How a three-helix minibinder meets an FMN-binding domain protein, round by round

The target is an FMN-binding domain protein from Fusobacteriaceae, shown here as a sequence that may be one domain of it.

Target sequence: MRKIDKIRRLGVVLFICSGIFTGFYEMATVLPEFKGKGQGFSGEVSVKVSMSGDEIKNIMVTSHGDTPEIAQMAIDNIIPEIIITQSIEVDDIGGATYTSRGIKEAVGNAIEKSKLL

The binder is a 94-residue minibinder with three helices. Its first version is the starting parent.

Starting binder sequence: SILDPFRRQQERRLHRYAESGDSREELVAALRYYIEVNRMRIRRLRRKLRRLRRRRRGRGSRRRRRMIRRIEEAIRELREMIRELRRREREALA

In silico complex, binder last:
């Protein structure tokens, strides 16, 4: 049975009422995702990159081994700048150089995978 | 909007402060943090914009113009986000 057909007719109500809107969006708006990895300060940085054609639409850091405060600073600044500029050639965040490089490496890795498929 | 995912993330984090506590000081600190993060983004984007505008040539100019437009739009949105955060800061301090 296809929940999507019924949900589209009632979708706004279910979206508001349940707070389970992420599942709804996944079925209606799935973009190809590519996983990438890079080396951070204390461990591996993993990302998922959502692509529409050759455009980067979203980047999620799925794991890292670095200090949470340092990692959040890098994530909060590097990720938006990559999406805005559509390039991983963005400056490192001062105080989070290794995390910044790990994120950029992971995103580049994911983008290269998108080109092979 | 280019910044919608990031705007939503900031709103989710700020909403947790409003729900979890009644500490005005914690809410104000969170608002000020996001103001500073967004101001830093504007500074970094303006630096990039100046570099892009100094370059002249034909090859790649369509790509460069597109990037310039994206950066200009992002800066406008960040200014709007900062204005709203400052409004909420004033309300929290009143």

Every verdict on binding here comes from a computed prediction of the interface, and the structures are computed too; nothing has been measured.

The starting binder sits against a target helix running through D76, P80, E81, I84 and T85, the loop after it (Q86 to I93), and a strand that includes E55. This surface mixes greasy patches with acidic side chains. On the binder, I2, L3, L45 and A74 pack on target I84, and F6 packs on I79, P80 and I83. Arginines R13, R44, R51 and R70 form salt bridges with D76, E81, D91 and E55 respectively.

In each round, mutations are made on the parent, the best design so far. A variant predicted to be better becomes the new parent; otherwise the parent stays. Try answering each question before reading on.

Q: Is complex formation with the target favoured or disfavoured by F6→L/R44→Y/R51→N/R70→N?
A: Disfavoured, by a large predicted margin, so the parent stays. In the parent, F6 on helix 1 packs on target I79, P80 and I83. On helix 2, R44 and R51 form salt bridges with E81 and D91. On helix 3, R70 pairs with E55 and hydrogen-bonds to the backbone of I83 and I84. The variant's modelled complex is too uncertain to read new contacts. Losing three positive charges beside acidic residues is a likely reason, but the round can't say which mutation matters most.

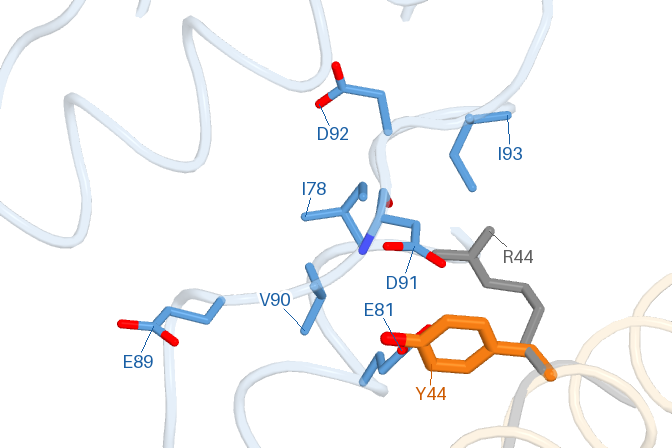
Close-up of R44→Y, old side chain gray and new one orange, laid onto the earlier pose with target residues E81, D91 and D92 among those in blue. The close-ups each come from a single predicted structure, whose polar contacts are dashed; only those that persist from model to model count as bonds in the text.

Q: Assuming the R70→F/A74→G variant were built, would it beat the parent at binding the target?
A: Probably not; it is predicted to fall far short, and the parent stays. Both positions are on helix 3. R70 holds target E55 by a salt bridge and reaches the backbone of I83 and I84, while A74 packs on I84. No reliable pose emerges for the variant. Phenylalanine has no charge to offer E55, which may explain much of the loss, though glycine's share can't be separated.

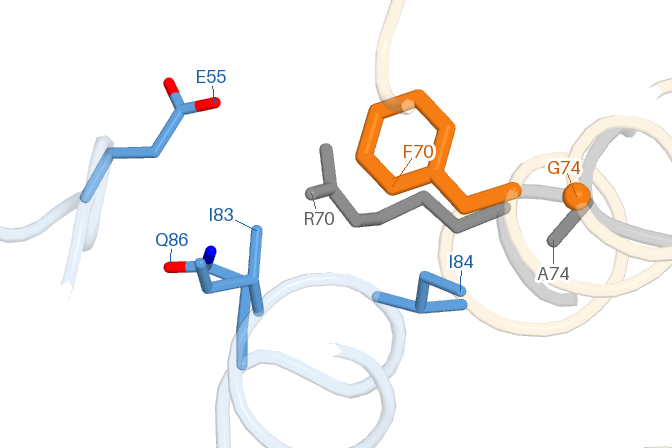
Close-up of R70→F and A74→G with target residues E55, I83, I84 and Q86.

Q: Predict the consequence of Y33→R/M67→Q for target engagement.
A: Probably stronger engagement, and this variant becomes the parent. Y33 on helix 2 hydrogen-bonds to target D76; R33 has no lasting contact in this model. On helix 3, M67 packs on T85, whereas Q67 hydrogen-bonds to the backbone of T85. The pose moves, K48 gains a salt bridge with E89, and F6 leaves I79. An extra positive charge near an acidic surface may help, but the contacts don't settle the cause.

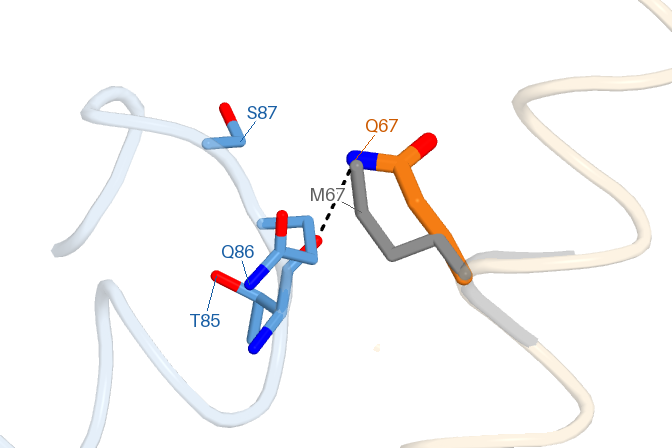
Close-up of M67→Q, the old binder laid onto the new pose, with target residues T85, Q86 and S87.

Q: Is complex formation with the target favoured or disfavoured by F6→K/R44→H/R66→L/I71→V?
A: Disfavoured, again by a large predicted margin; the parent stays. F6 packs on target P80, and I71 on helix 3 packs on T85. R44 pairs with E81, packs on E81 and D91, and hydrogen-bonds to the backbone of D91. R66 has no steady target contact. The variant's pose is unreliable. Histidine is mostly uncharged at neutral pH, so a weaker hold on E81 is a plausible part of the loss, but four mutations share it.

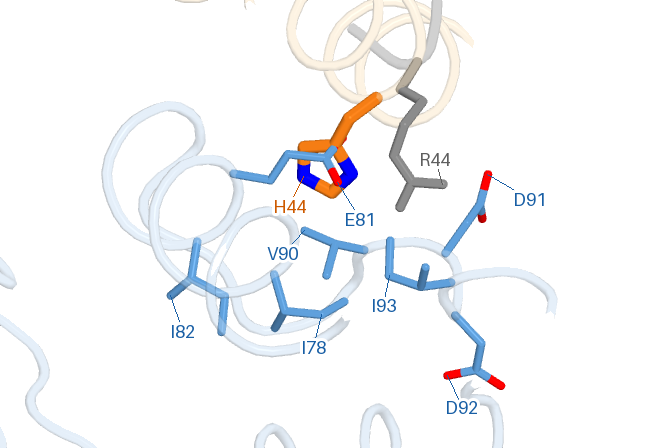
Close-up of R44→H laid onto the earlier pose, with target residues E81, D91 and D92 among those drawn.

Q: Assuming the L45→V/R51→K variant were built, would it beat the parent at binding the target?
A: Most likely, yes, and it becomes the parent. Both positions are on helix 2. V45 still packs on target I84, as L45 does, so the smaller greasy side chain appears to be enough. K51 loses R51's salt bridge with D91. Elsewhere, R41 and R70 gain packing on I84, and K48 packs on T85 but gives up its hydrogen bond to the backbone of E89. The new packing may outweigh the losses, though neither mutation is tested alone.

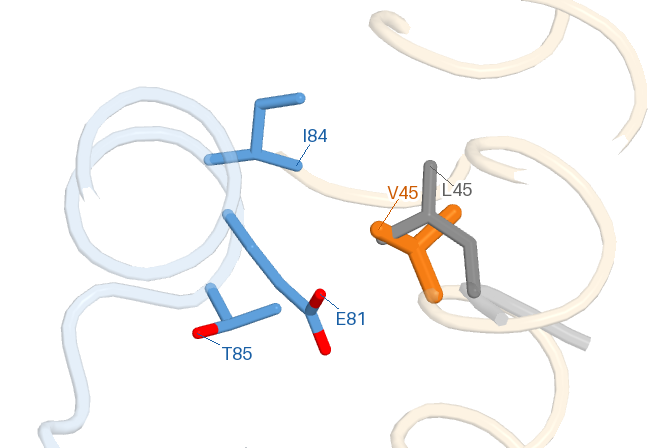
Close-up of L45→V with target residues E81, I84 and T85.

Q: Predict the consequence of F6→N/R44→F/R70→A/I71→F for target engagement.
A: Probably much weaker engagement; the parent stays. F6 packs on target P80 and I83, and I71 on T85. R44 pairs with E81, and R70 pairs with E55 while packing on I84 and Q86. The variant gives no trustworthy pose. Two arginines that face acidic residues become uncharged, a likely contributor, but the changes at 6 and 71 can't be excluded.

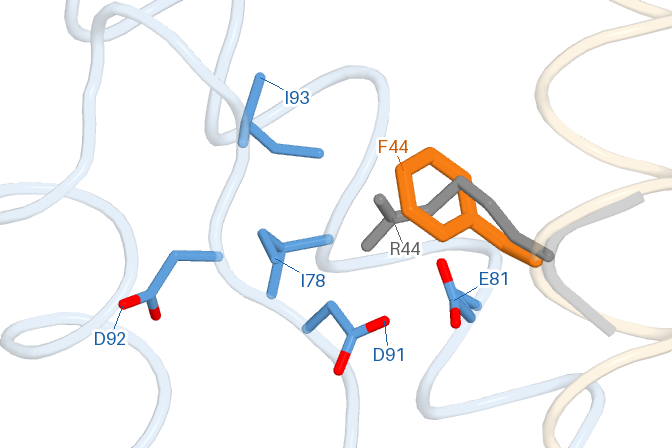
Close-up of R44→F laid onto the earlier pose, with target residues E81, D91 and D92 among those drawn.

Q: Is complex formation with the target favoured or disfavoured by D4→K/H15→R/R41→L/Q67→M?
A: Favoured, by prediction, and this variant becomes the parent. On helix 1, positions 4 and 15 have no steady target contact before or after. On helix 2, R41 packs on target P80 and I84 and hydrogen-bonds to the backbone of D76; L41 gives up that bond but packs on P80, E81 and I84. M67, restored, packs on T85 and Q86. P5 gains N58, while F6 leaves I83, R70 leaves I84 and I71 leaves T85. Leucine's greasy side chain plausibly suits P80 and I84, but the credit is shared.

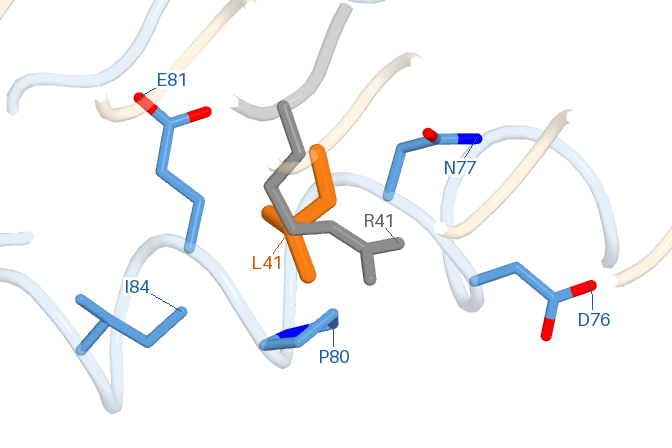
Close-up of R41→L with target residues D76, N77, P80, E81 and I84.

Q: Assuming the F6→L/R44→M variant were built, would it beat the parent at binding the target?
A: Probably not; it is predicted to fall short, and the parent stays. L6 still packs on target P80. M44 packs on N77 and E81 but loses R44's salt bridge with E81 and its hydrogen bond to the backbone of D91. I2 also comes away from I84. Methionine can't replace the lost charge, which is the likelier reason, though L6 may contribute.

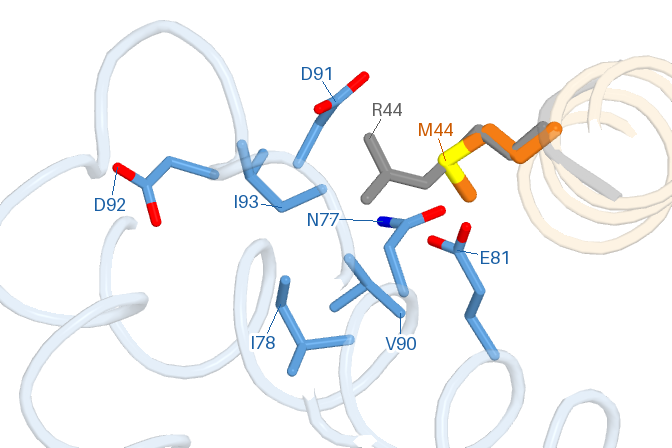
Close-up of R44→M with target residues N77, E81 and D91 among those drawn.

Q: Predict the consequence of R8→Q/E72→R for target engagement.
A: Probably no change in engagement, so the parent stays. R8 on helix 1 and E72 on helix 3 have no steady contact with the target, and neither do their replacements. With no contact made or broken, an even result is unsurprising.

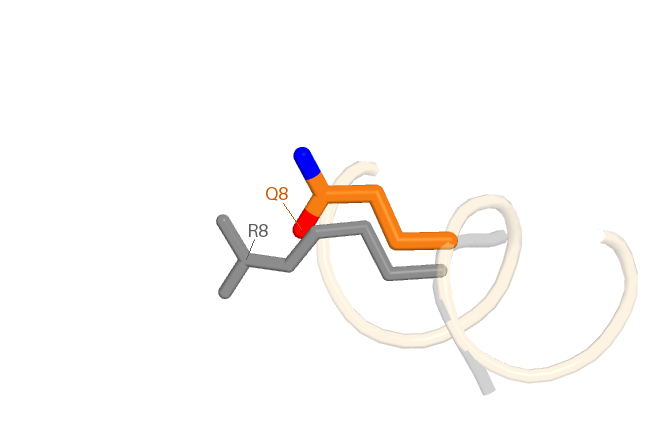
Close-up of R8→Q, with no target residue close enough to be drawn.

Q: Is complex formation with the target favoured or disfavoured by L3→K/F6→M?
A: Disfavoured, by prediction; the parent stays. L3, in the loop before helix 1, packs on target I84, and K3 has no steady contact. M6 keeps F6's packing on P80. Swapping a greasy side chain for a charged one beside I84 probably costs something, but F6→M may share the blame.

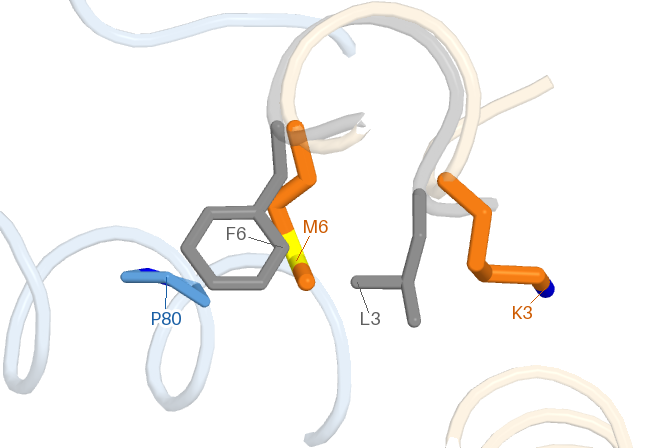
Close-up of F6→M and L3→K, the old binder laid onto the new pose, with target residue P80.

Q: Assuming the E11→R/V37→M variant were built, would it beat the parent at binding the target?
A: Probably not; they'd be about even, and the parent stays. E11 on helix 1 has no steady target contact, nor does R11. On helix 2, both V37 and M37 pack on target D76. R44 loses its packing on D91, with no clear predicted cost. One uncharged side chain seems to serve as well as the other here.

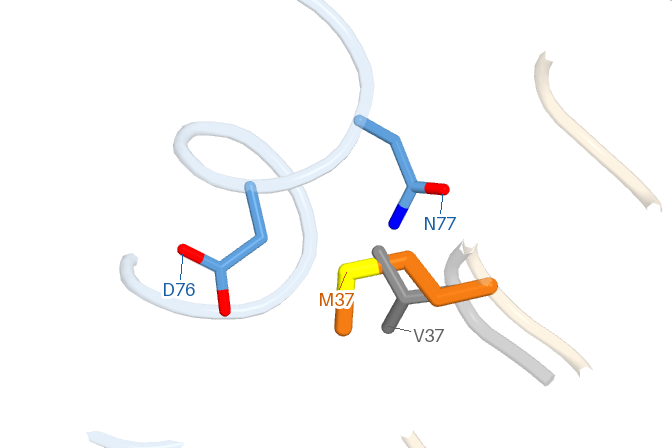
Close-up of V37→M with target residues D76 and N77.

Q: Predict the consequence of I2→E/Y34→L/M67→Q/I71→V for target engagement.
A: Probably weaker engagement; the parent stays. I2 packs on target I84, but E2 lies near E55, a like charge. Y34's slight contact with D76 disappears. Q67 trades packing on T85 and Q86 for a hydrogen bond to the backbone of T85, and V71 packs on I84. M40 gains N77, but R70 loses its hydrogen bonds to the backbone of I83 and I84. Repulsion between E2 and E55 is a reasonable suspect, not a proven one.

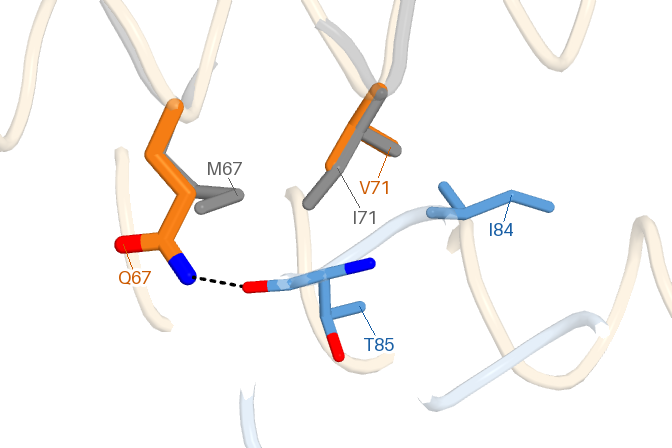
Close-up of M67→Q and I71→V, the old binder laid onto the new pose, with target residues I84 and T85.

Q: Is complex formation with the target favoured or disfavoured by F6→I/L41→F?
A: Disfavoured, by a large predicted margin; the parent stays. I6 still packs on target P80. L41 packs on P80, E81 and I84, whereas F41 packs on N77 and P80, and R44 leaves D91. The larger aromatic ring may fit less well at 41, but the contacts alone don't explain so big a drop, and I6 could contribute.

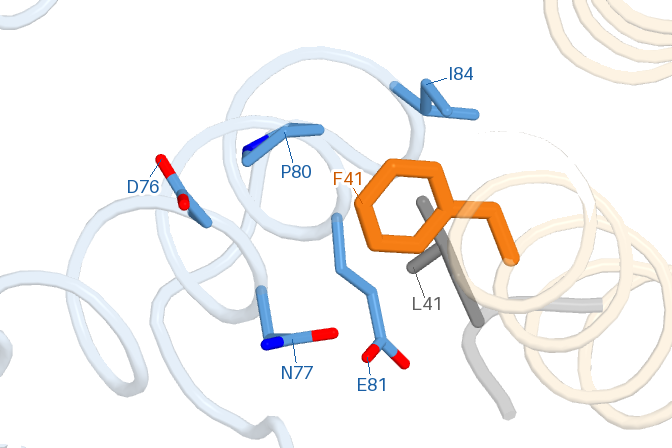
Close-up of L41→F with target residues D76, N77, P80, E81 and I84.

Q: Assuming the F6→R/V37→N variant were built, would it beat the parent at binding the target?
A: Probably not; they'd be about even, so the parent stays. F6 packs on target P80, while R6 instead hydrogen-bonds to the backbone of D76. V37 packs on D76, and N37 only grazes N77. M40 gains N77 and V45 gains T85, while I2 leaves I84 and P5 leaves N58. Gains and losses may roughly cancel.

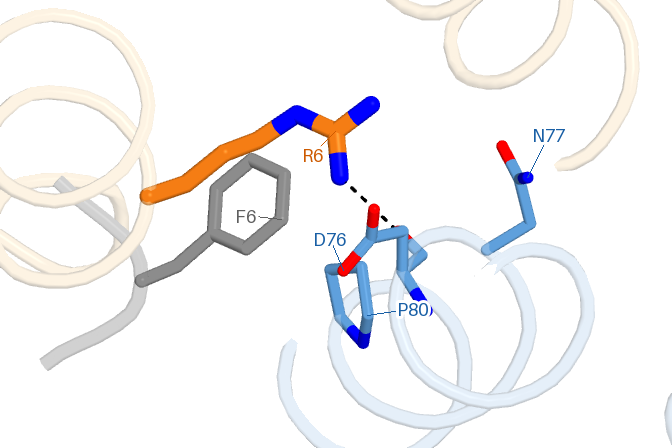
Close-up of F6→R with target residues D76, N77 and P80.

Q: Predict the consequence of K4→D/R8→E/R33→Y/L41→R for target engagement.
A: Probably weaker engagement; the parent stays. Positions 4 and 8 have no steady target contact in either version. R33 forms a salt bridge with target D76; Y33 keeps a hydrogen bond and packing there. R41 keeps P80 and I84 but loses E81, while F6 gains I79 and I83. The binder becomes less positive overall, which may suit an acidic surface less, but no single mutation is isolated.

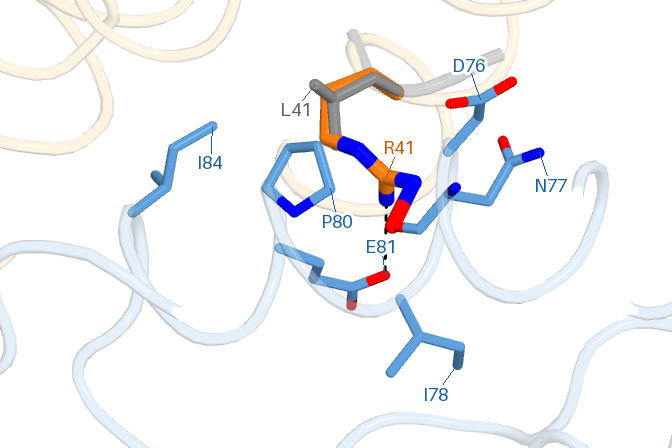
Close-up of L41→R with target residues D76, N77, I78, P80, E81 and I84.

Q: Is complex formation with the target favoured or disfavoured by L3→F/R33→E/Y34→S/M40→I?
A: Disfavoured, by prediction; the parent stays. F3 only grazes target I84, where L3 packs. E33 loses R33's salt bridge with D76, and S34 loses a slight contact there. I40 touches N77 as lightly as M40 does. The pose shifts, Q9 gains a hydrogen bond to D76, and I2 leaves I84. A negative charge replacing a positive one near D76 is a likely reason, though others may add to it.

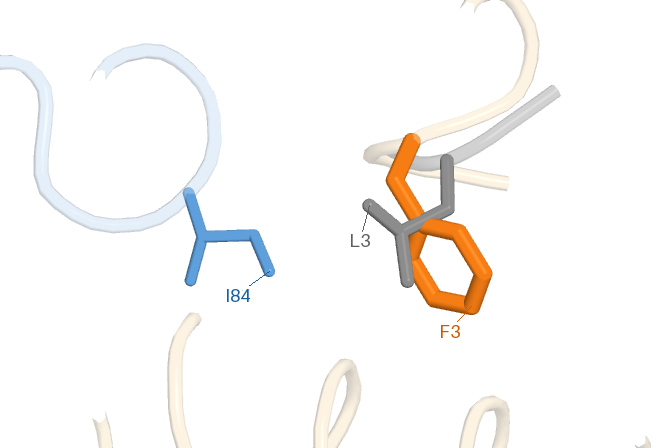
Close-up of L3→F, the old binder laid onto the new pose, with target residue I84.

The overall best is therefore the parent set by D4→K/H15→R/R41→L/Q67→M. Against the start it carries D4→K, H15→R, Y33→R, R41→L, L45→V and R51→K, with M67 back in place. It is predicted to bind far better than the start.

Final binder sequence: SILKPFRRQQERRLRRYAESGDSREELVAALRRYIEVNRMLIRRVRRKLRKLRRRRRGRGSRRRRRMIRRIEEAIRELREMIRELRRREREALA

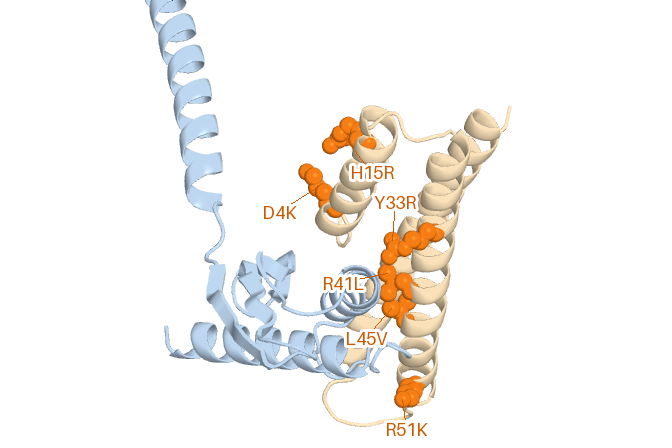
The whole final complex, target pale blue and binder pale orange, with the side chains that differ from the start as orange spheres.

What does this target want from a binder? The predictions favor positive charge opposite its acidic residues. Arginine at 44, facing E81 and D91, is the steadiest case: tyrosine, histidine, phenylalanine and methionine all appear in losing rounds. Arginine at 70, facing E55, looks similar, with asparagine, phenylalanine and alanine all in heavy losses. Arginine at 33 suits D76, and R13 also pairs with D76 but is never tested. Every one of these losses includes other mutations. Not every salt bridge is essential: R51 gives up its bond to D91 in a round that improves.

Around P80 and I84, the predictions favor greasy side chains of modest size: leucine at 3 and 41, isoleucine at 2 and valine at 45. Position 6 is less clear. Most replacements of F6 fall in losing rounds, yet arginine there, paired with V37→N, comes out even. Position 67 is open too, since methionine and glutamine each appear in an improving round.

What to avoid is negative charge near E55 or D76, loss of the arginines at 44 and 70, and a bulky aromatic at 41. Positions without target contact, such as 8, 11 and 72, seem freer to change, at least in the swaps that came out even.